Researcher: The target is a nicotinamide-nucleotide amidohydrolase family protein from Eubacteriales.
Target sequence: MINVDIVKKLIDKKIRITTMESCTGGFLISSITDVEGASNITDGGFVTYSNKQKIAMGVSEETIKTYGVYSSETAAKMAEVCKIKMGSNIGIGVTGTLSNVDINNKDSVQGEVYFSIKYDEKPIVSKKINVPIDTRHEQKKFIVNSILKELDKLL
Starting nanobody, with each chain numbered sequentially: QVQLQESGGGLVQAGGSLRLSCAASGSLSNLDQIGWYRQAPGKQRELVAHSIDDDLAAYADSVKGRFTISRDNAKNTVYLQMNSLKPEDTAVYYCNAQVWTPYGTPYDYWGQGTQVTVSS

Here is the predicted structure of the unmutated complex.
């Protein structure tokens, strides 16, 4: 399992990780904490399911206004904010639209998901993935596994 | 610059099978994501199958259990095996690839499409 391999690497290298999730609803941090010993490498993560909550947690309102909440720029800011707040080596931000277009946000495109990984002072890694129409659970699983595979390349 | 070339479309009776191919101009290891989309007349283009690597794929609910995406890295080719075809699978099928850059902005590449027609 990719999450088991990743957590073992983080423990061995003494690397701490945190997350700020929107569309995945906590599945990313849950996949990490499923692994025994995860308390050695994470204090947890954040679920910011609304624009208001993202702003309250420190994602710049200007970033959301300028680039939209479903964007690489917003995912990058989510990654940076959670990393700083937790004092972690790695922060991961994920935002996007899974099922229905969010008519309250013009940048909403069904099945488009953005995630960013910030690792120490390295250049941020930002990706866009497309998710087919499916149950929300299956969509979240695919997104989480995609993120973990990209994280694995950085370790 | 990635060029994508689809093949394998055609006319098939309901219940039949087809295998679509998407040949890439470079190594598949340079493609971060590759997927198959389809567009029926008068409908929006929809993502049918998406592959991140050899063992991570997602499928639209409408094709689960019937369609399988796979890769042949030696031939730089991605396949869509379509079984138990239905008339509602009739569409132009497009191959799409994304190439992530060091700066995080992906490039999208599209093939020209291949027609699949399923007769009843």
């Amino acid at each position: 399992m990719i999450n088991v391999d990743i957590v073992k690497k983080l423990i061995d290298k003494k690397i701490r990780i945190t997350t700020m999730e929107s569309c995945t609803g906590g599945f990313l941090i849950s996949s990490i904490t499923d692994v025994e010993g995860a308390s050695n490498i994470t204090d947890g993560g954040f679920v910011t399911y609304s624009n208001k909550q993202k702003i309250a947690m420190g994602v710049s309102e200007e970033t959301i206004k300028t680039y939209g909440v479903y964007s690489s720029e917003t995912a990058a800011k989510m990654a940076e904010v959670c990393k700083i707040k937790m004092g972690s080596n790695i922060g991961i931000g994920v935002t996007g639209t899974l099922s229905n277009v969010d008519i309250n946000n013009k940048d909403s495109v069904q099945g488009e998901v953005y995630f960013s990984i910030k690792y120490d002072e390295k250049p941020i890694v930002s990706k866009k993935i497309n998710v087919p129409i499916d149950t929300r659970h299956e969509q979240k699983k695919f997104i989480v596994n995609s993120i973990l595979k990209e994280l694995d390349k950085l370790l | 610059q990635v060029q994508l070339q689809e093949s394998g479309g055609g006319l098939v009776q309901a219940g039949g099978s087809l295998r679509l191919s998407c040949a890439a101009s470079g190594s598949l290891s340079n493609l971060d994501q590759i997927g198959w989309y389809r567009q029926a007349p008068g409908k929006q283009r929809e993502l049918v199958a998406h592959s991140i690597d050899d063992d991570l794929a997602a499928y639209a609910d409408s094709v689960k259990g019937r369609f399988t995406i796979s890769r042949d890295n030696a031939k730089n080719t991605v396949y869509l095996q379509m079984n138990s075809l239905k008339p509602e699978d009739t569409a132009v099928y497009y191959c799409n690839a994304q190439v992530w850059t060091p700066y995080g902005t992906p490039y999208d590449y599209w093939g020209q499409g291949t027609q699949v027609t399923v007769s009843s």
No assay stands behind any of this: the structures are computed, and every effect on binding is a model's prediction.

Researcher: The first edit is L56R, in CDR2. What does it do?

Modeller: It comes out behind in the prediction, so the parent sequence stays as it is. Neither version gives a binding pose the model trusts, which leaves no dependable contacts to explain the drop.

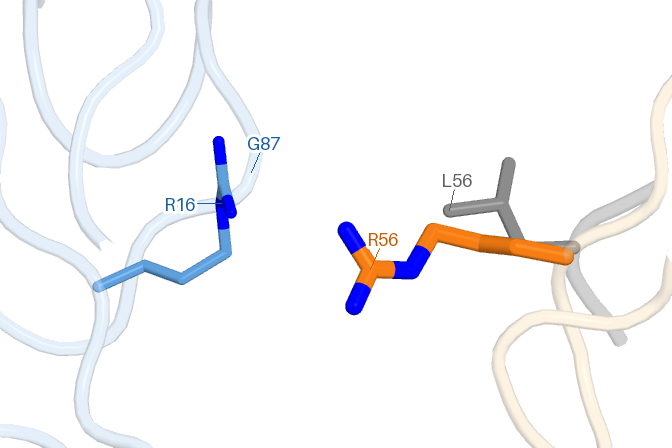
L56R, with the old binder laid onto the new pose: old side chain gray, new one orange, and target residues R16 and G87 blue. Only one of the repeated predictions is pictured each time, with dashes for its possible hydrogen bonds; the text follows the consensus of the predictions, so the two can differ.

Researcher: Next is a design with two edits, L56D in CDR2 and D108N in CDR3. How does the pair fare?

Modeller: The pair is predicted to be deleterious, and neither edit is kept. Again there is no reliable pose before or after, so the contacts offer no reason, and the two edits can't be told apart.

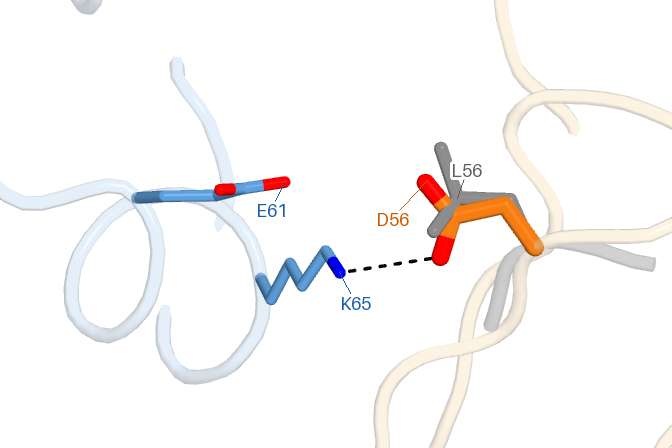
L56D, with the old binder laid onto the new pose, near target residues E61 and K65.

Researcher: What about A57I, also in CDR2?

Modeller: It comes out far ahead in the prediction, and I57 joins the parent sequence. Where A57 had no trustworthy pose, I57 now lightly touches the target's F142. Isoleucine probably offers that ring more nonpolar surface than alanine does, though so slight a contact can't account for the whole gain.

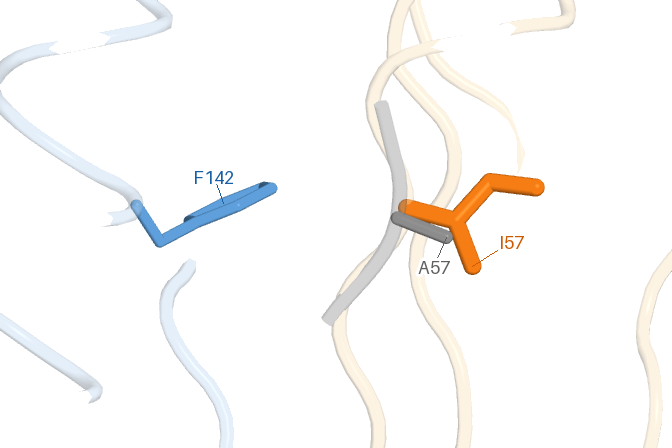
A57I beside target residue F142.

Researcher: With I57 in place, the next design combines V99R and W100M in CDR3. What is the result?

Modeller: Together they are predicted to be beneficial, by a plain margin, and both are carried forward. Position 99 has no steady target contact either way, and position 100 rests against the target's K127 before and after. Elsewhere, binder D108 gains a salt bridge with K128 while D53 loses one with K149. That exchange doesn't clearly explain the gain, and neither edit can claim it alone.

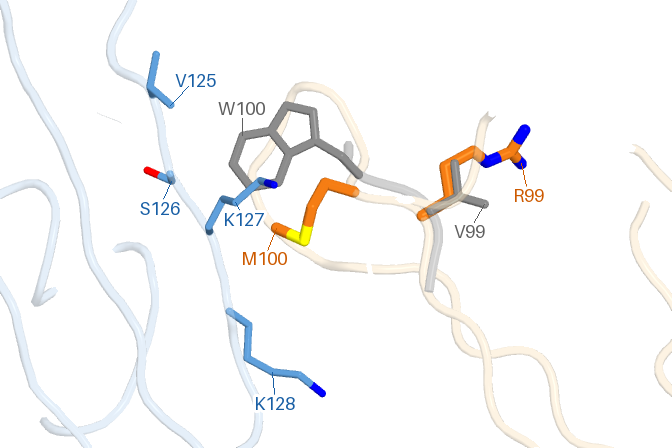
W100M and V99R near target residues V125, S126, K127 and K128.

Researcher: Y59 is at the end of CDR2. What happens with Y59W?

Modeller: The design falls far behind the parent sequence, which is unchanged. Y59 makes only light contact with the target's P132, I133 and D134, but with W59 the model no longer finds a pose it trusts. Tryptophan keeps an aromatic ring, so its extra bulk may be the problem.

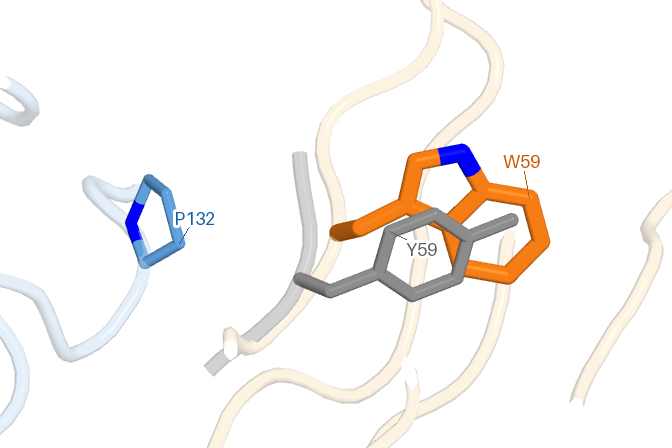
Y59W near target residue P132.

Researcher: Then I57R and A58T, two neighbours in CDR2, changed together?

Modeller: This pair is predicted to be strongly deleterious, so I57 and A58 stay. In the parent sequence, I57 grazes the target's F142 and A58 packs against P132 and F142. Neither contact can be read reliably in the new design. Both edits put more polar side chains beside nonpolar target residues, a likely reason, but their effects are not separated.

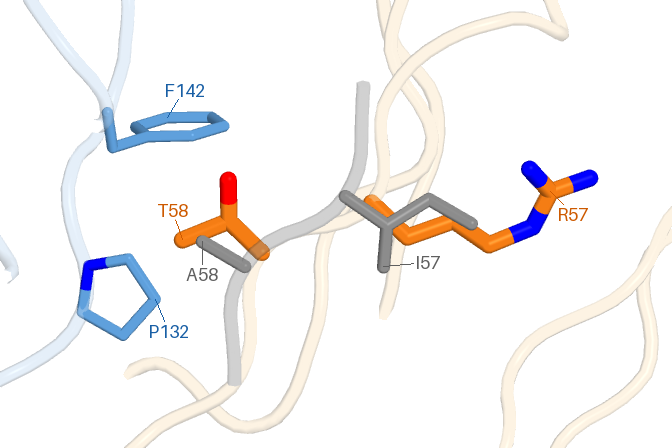
A58T and I57R, with the variant laid onto the parent's pose, near target residues P132 and F142.

Researcher: Does M100F, in CDR3, change anything?

Modeller: Yes, it comes out far behind, and M100 is retained. The contacts alone would not suggest so large a drop: F100 still packs on the target's K127 and adds K128, and H50 gains a hydrogen bond to the backbone of N130. D32 and D53 also no longer sit near the like-charged E150. On the other side, I52 loses its packing on I129. Phenylalanine's rigid ring may suit this spot less well than flexible methionine.

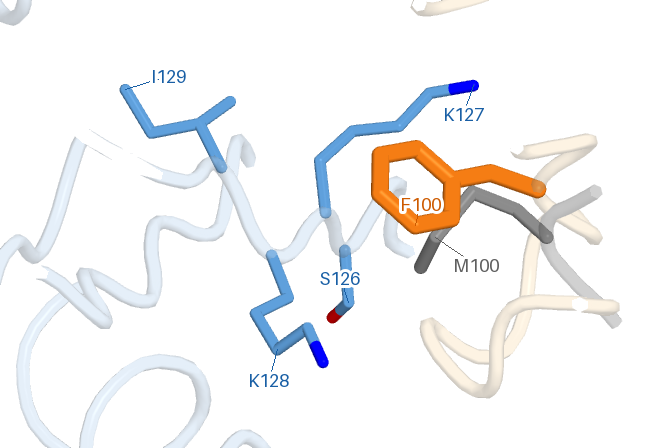
M100F near target residues S126, K127, K128 and I129.

Researcher: Back at position 59, how does Y59K do?

Modeller: It is predicted to be deleterious by a large margin, and Y59 remains. The light contacts with P132, I133 and D134 give way to a design without a dependable pose. Lysine could in principle attract the target's D134, but it lacks tyrosine's aromatic ring, which may matter more here.

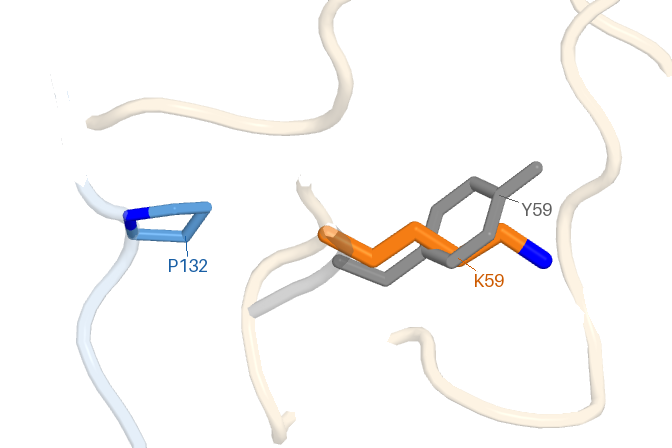
Y59K, with the variant laid onto the parent's pose, near target residue P132.

Researcher: And P106L, in CDR3?

Modeller: This one is plainly behind the parent sequence, so P106 stays. Both side chains pack on the target's K128. Several contacts even appear: D32 packs on K127, while Q33 and H50 hydrogen-bond to N130, H50 through the target's backbone. D32 and D53 also move out of range of E150's like charge. However, D108 loses its salt bridge with K128, and that lost charge pairing may outweigh the gains.

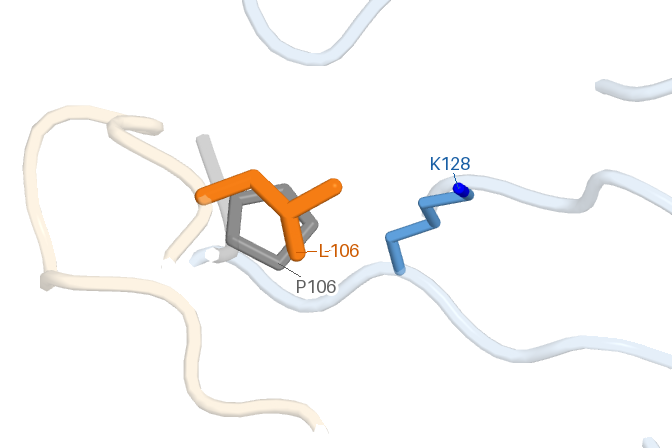
P106L beside target residue K128.

Researcher: The next design pairs L31F in CDR1 with I52V in CDR2. Where does it land?

Modeller: It comes out behind in the prediction, and neither edit is carried forward. Position 31 has no steady target contact in either version. I52 packs on the target's I129 and F142, whereas V52 keeps only F142, as its smaller side chain might suggest. H50 also stops packing on F142. New hydrogen bonds from Q33 and H50 to the backbone of N130, and a D53 salt bridge with K149, do not rescue the design. The edits' separate effects remain unknown.

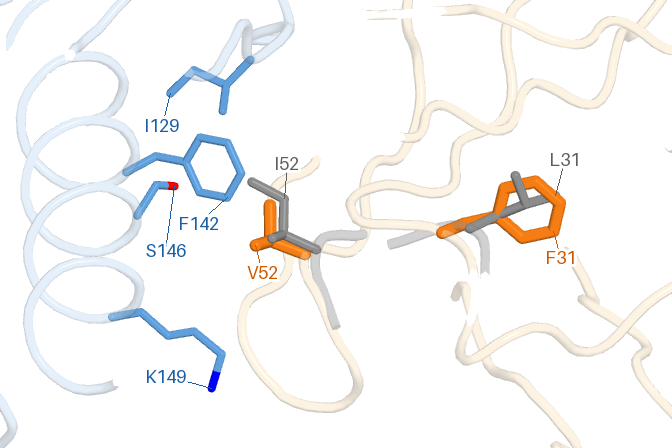
I52V and L31F near target residues I129, F142, S146 and K149.

Researcher: What does Q98R do in CDR3?

Modeller: It is predicted to be strongly deleterious, leaving Q98 in the parent sequence. Q98 hydrogen-bonds to the target's N130, and R98 gives no pose solid enough to show whether anything replaces that bond. A likely reason is the added positive charge, close to a target strand that already carries K127 and K128.

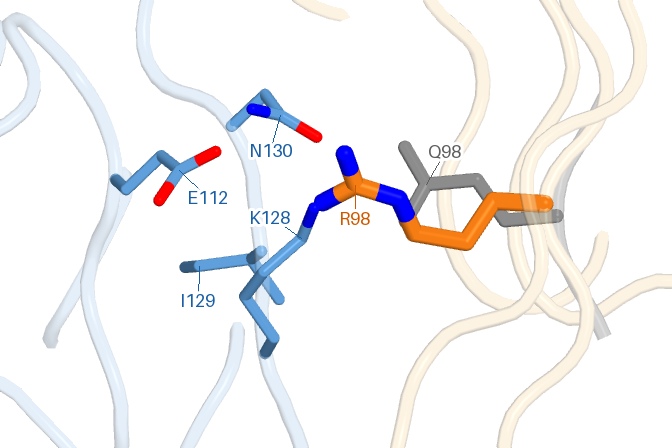
Q98R, with the variant laid onto the parent's pose, near target residues E112, K128, I129 and N130.

Researcher: L56 again, this time as L56F?

Modeller: The design drops far behind, and L56 is kept. In the parent sequence's pose, L56 packs along a target helix, against F142, N145, S146 and K149. With F56, the model has no confidence in the pose. Phenylalanine is also nonpolar, so its larger size is the more likely difficulty.

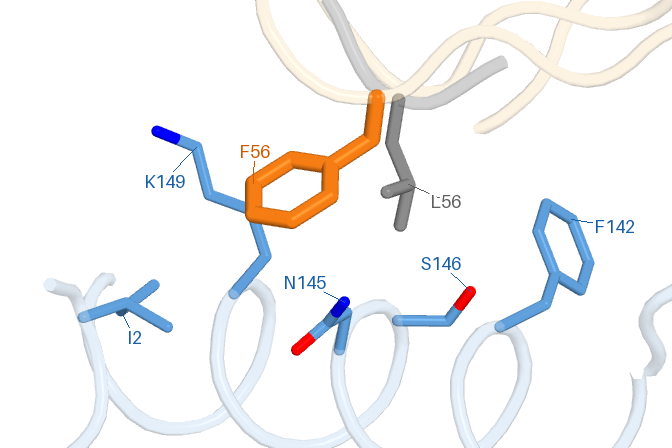
L56F near target residues I2, F142, N145, S146 and K149.

Researcher: How about A58L in CDR2 together with Q98I in CDR3?

Modeller: Far behind again, so both original residues stay. A58 packs on the target's P132 and F142, and Q98 hydrogen-bonds to N130; neither contact survives in a trustworthy pose. Isoleucine's side chain can't hydrogen-bond, and leucine is much bulkier than alanine. Either change could be responsible.

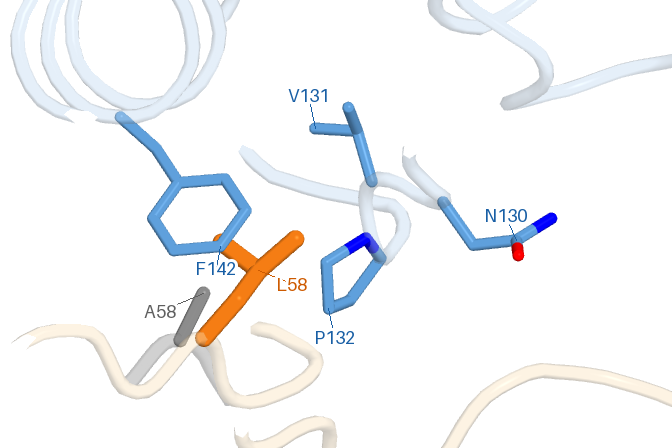
A58L, with the variant laid onto the parent's pose, near target residues N130, V131, P132 and F142.

Researcher: And L56H?

Modeller: Large and deleterious, according to the prediction; L56 remains. The packing on F142, N145, S146 and K149 is replaced by a pose too uncertain to interpret. Histidine is more polar than leucine, which probably makes it a poorer partner for this mostly packing contact.

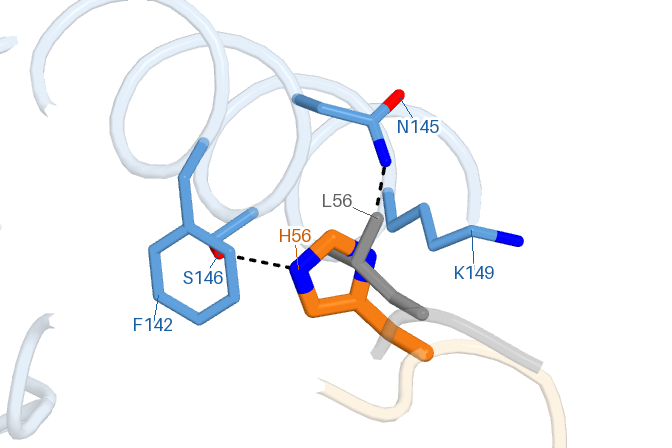
L56H near target residues F142, N145, S146 and K149.

Researcher: Next come H50R and D55N, both in CDR2. What is predicted?

Modeller: The combination is far behind the parent sequence, which keeps H50 and D55. H50 packs on the target's N130 and F142, and D55 forms a salt bridge with K149. No reliable pose remains after the edits. Asparagine has no charge to pair with K149, a plausible part of the loss, but the larger, charged R50 could matter as much.

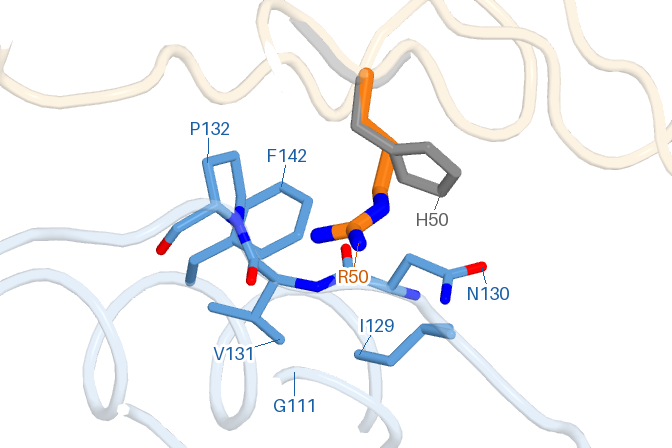
H50R, with the variant laid onto the parent's pose, near target residues G111, I129, N130, V131, P132 and F142.

Researcher: What about D32E, in CDR1?

Modeller: It is predicted to be neutral, about level with the parent sequence, and is not carried forward. Both side chains form a salt bridge with the target's K127, and both sit near the like-charged E150. Q33 loses its packing on I129. The shared negative charge probably explains why so little changes.

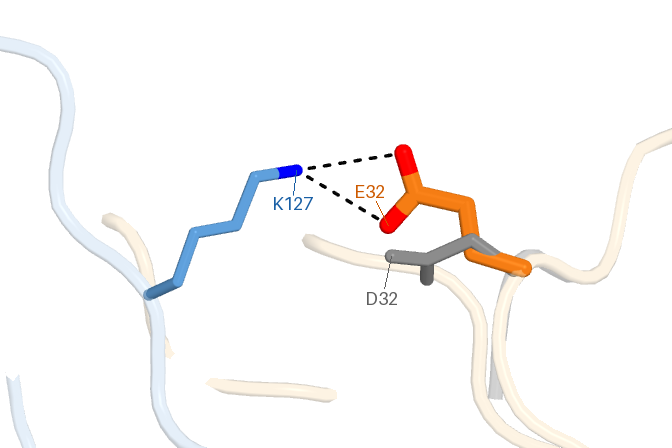
D32E beside target residue K127.

Researcher: And Y59R?

Modeller: It falls far behind, so Y59 stays. Tyrosine's light contacts with P132, I133 and D134 are lost along with any dependable pose. As with lysine, the missing aromatic ring is a likely reason.

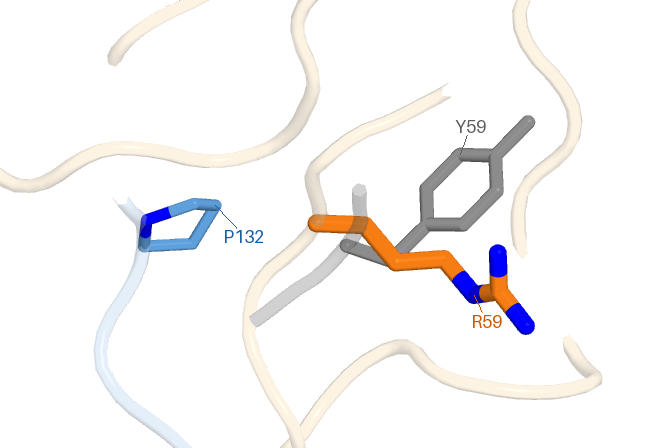
Y59R, with the variant laid onto the parent's pose, near target residue P132.

Researcher: H50 once more, now alone, as H50T?

Modeller: This edit comes out far ahead in the prediction, and T50 enters the parent sequence. H50 packs on the target's N130 and F142; T50 packs on P132 and F142. Q33 takes up N130 instead, packing on it and hydrogen-bonding to both its side chain and its backbone, while giving up a bond to the backbone of K128. D32 and D53 no longer sit near E150. The smaller threonine may leave room for this rearrangement.

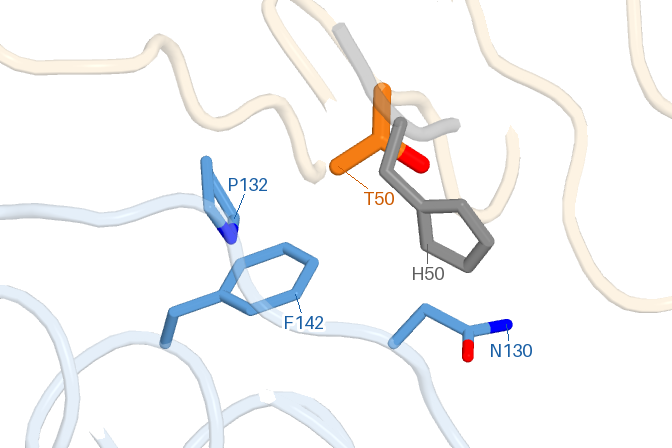
H50T near target residues N130, P132 and F142.

Researcher: Which design is best overall?

Modeller: The one with H50T, which also carries A57I, V99R and W100M. It is predicted to be far ahead of the starting nanobody, with a confident pose.
Final sequence: QVQLQESGGGLVQAGGSLRLSCAASGSLSNLDQIGWYRQAPGKQRELVATSIDDDLIAYADSVKGRFTISRDNAKNTVYLQMNSLKPEDTAVYYCNAQRMTPYGTPYDYWGQGTQVTVSS

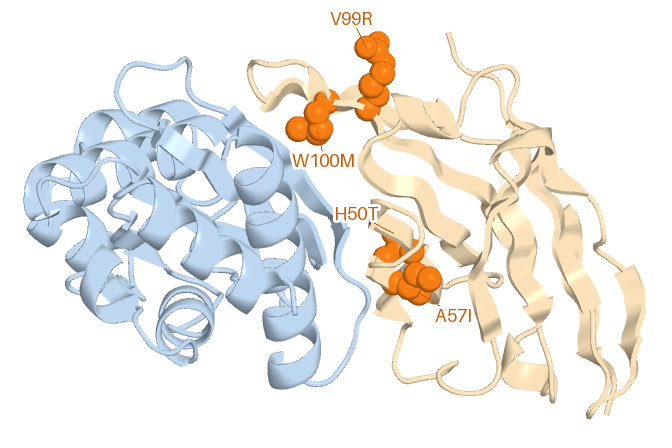
The whole final complex, with the target pale blue, the binder pale orange and the side chains that differ from the start as orange spheres.

Researcher: So what does this target want from a binder?

Modeller: The predictions favor a CDR2 that sets compact side chains against F142 and P132. T50, I52, L56 and A58 all pack there in the final design. L56 also reaches N145, S146 and K149, and no replacement tried at 56 is predicted to help, whether charged, polar or aromatic. I57 is favored over alanine. Bulk or polarity at 58 looks risky, though it was only tested alongside other edits.

The target's lysines call for acidic partners: D32 for K127, and D53 and D55 for K149. Glutamate serves about equally well at 32. At N130, polar Q33 and Q98 supply hydrogen bonds, and arginine at 98 is best avoided. Y59 should stay, since tryptophan, lysine and arginine all come out far behind, even though its own contacts are light. In CDR3, the predictions favor M100 over phenylalanine against K127 and K128, and P106 over leucine on K128. Methionine's advantage over tryptophan is less certain, because that edit came together with V99R.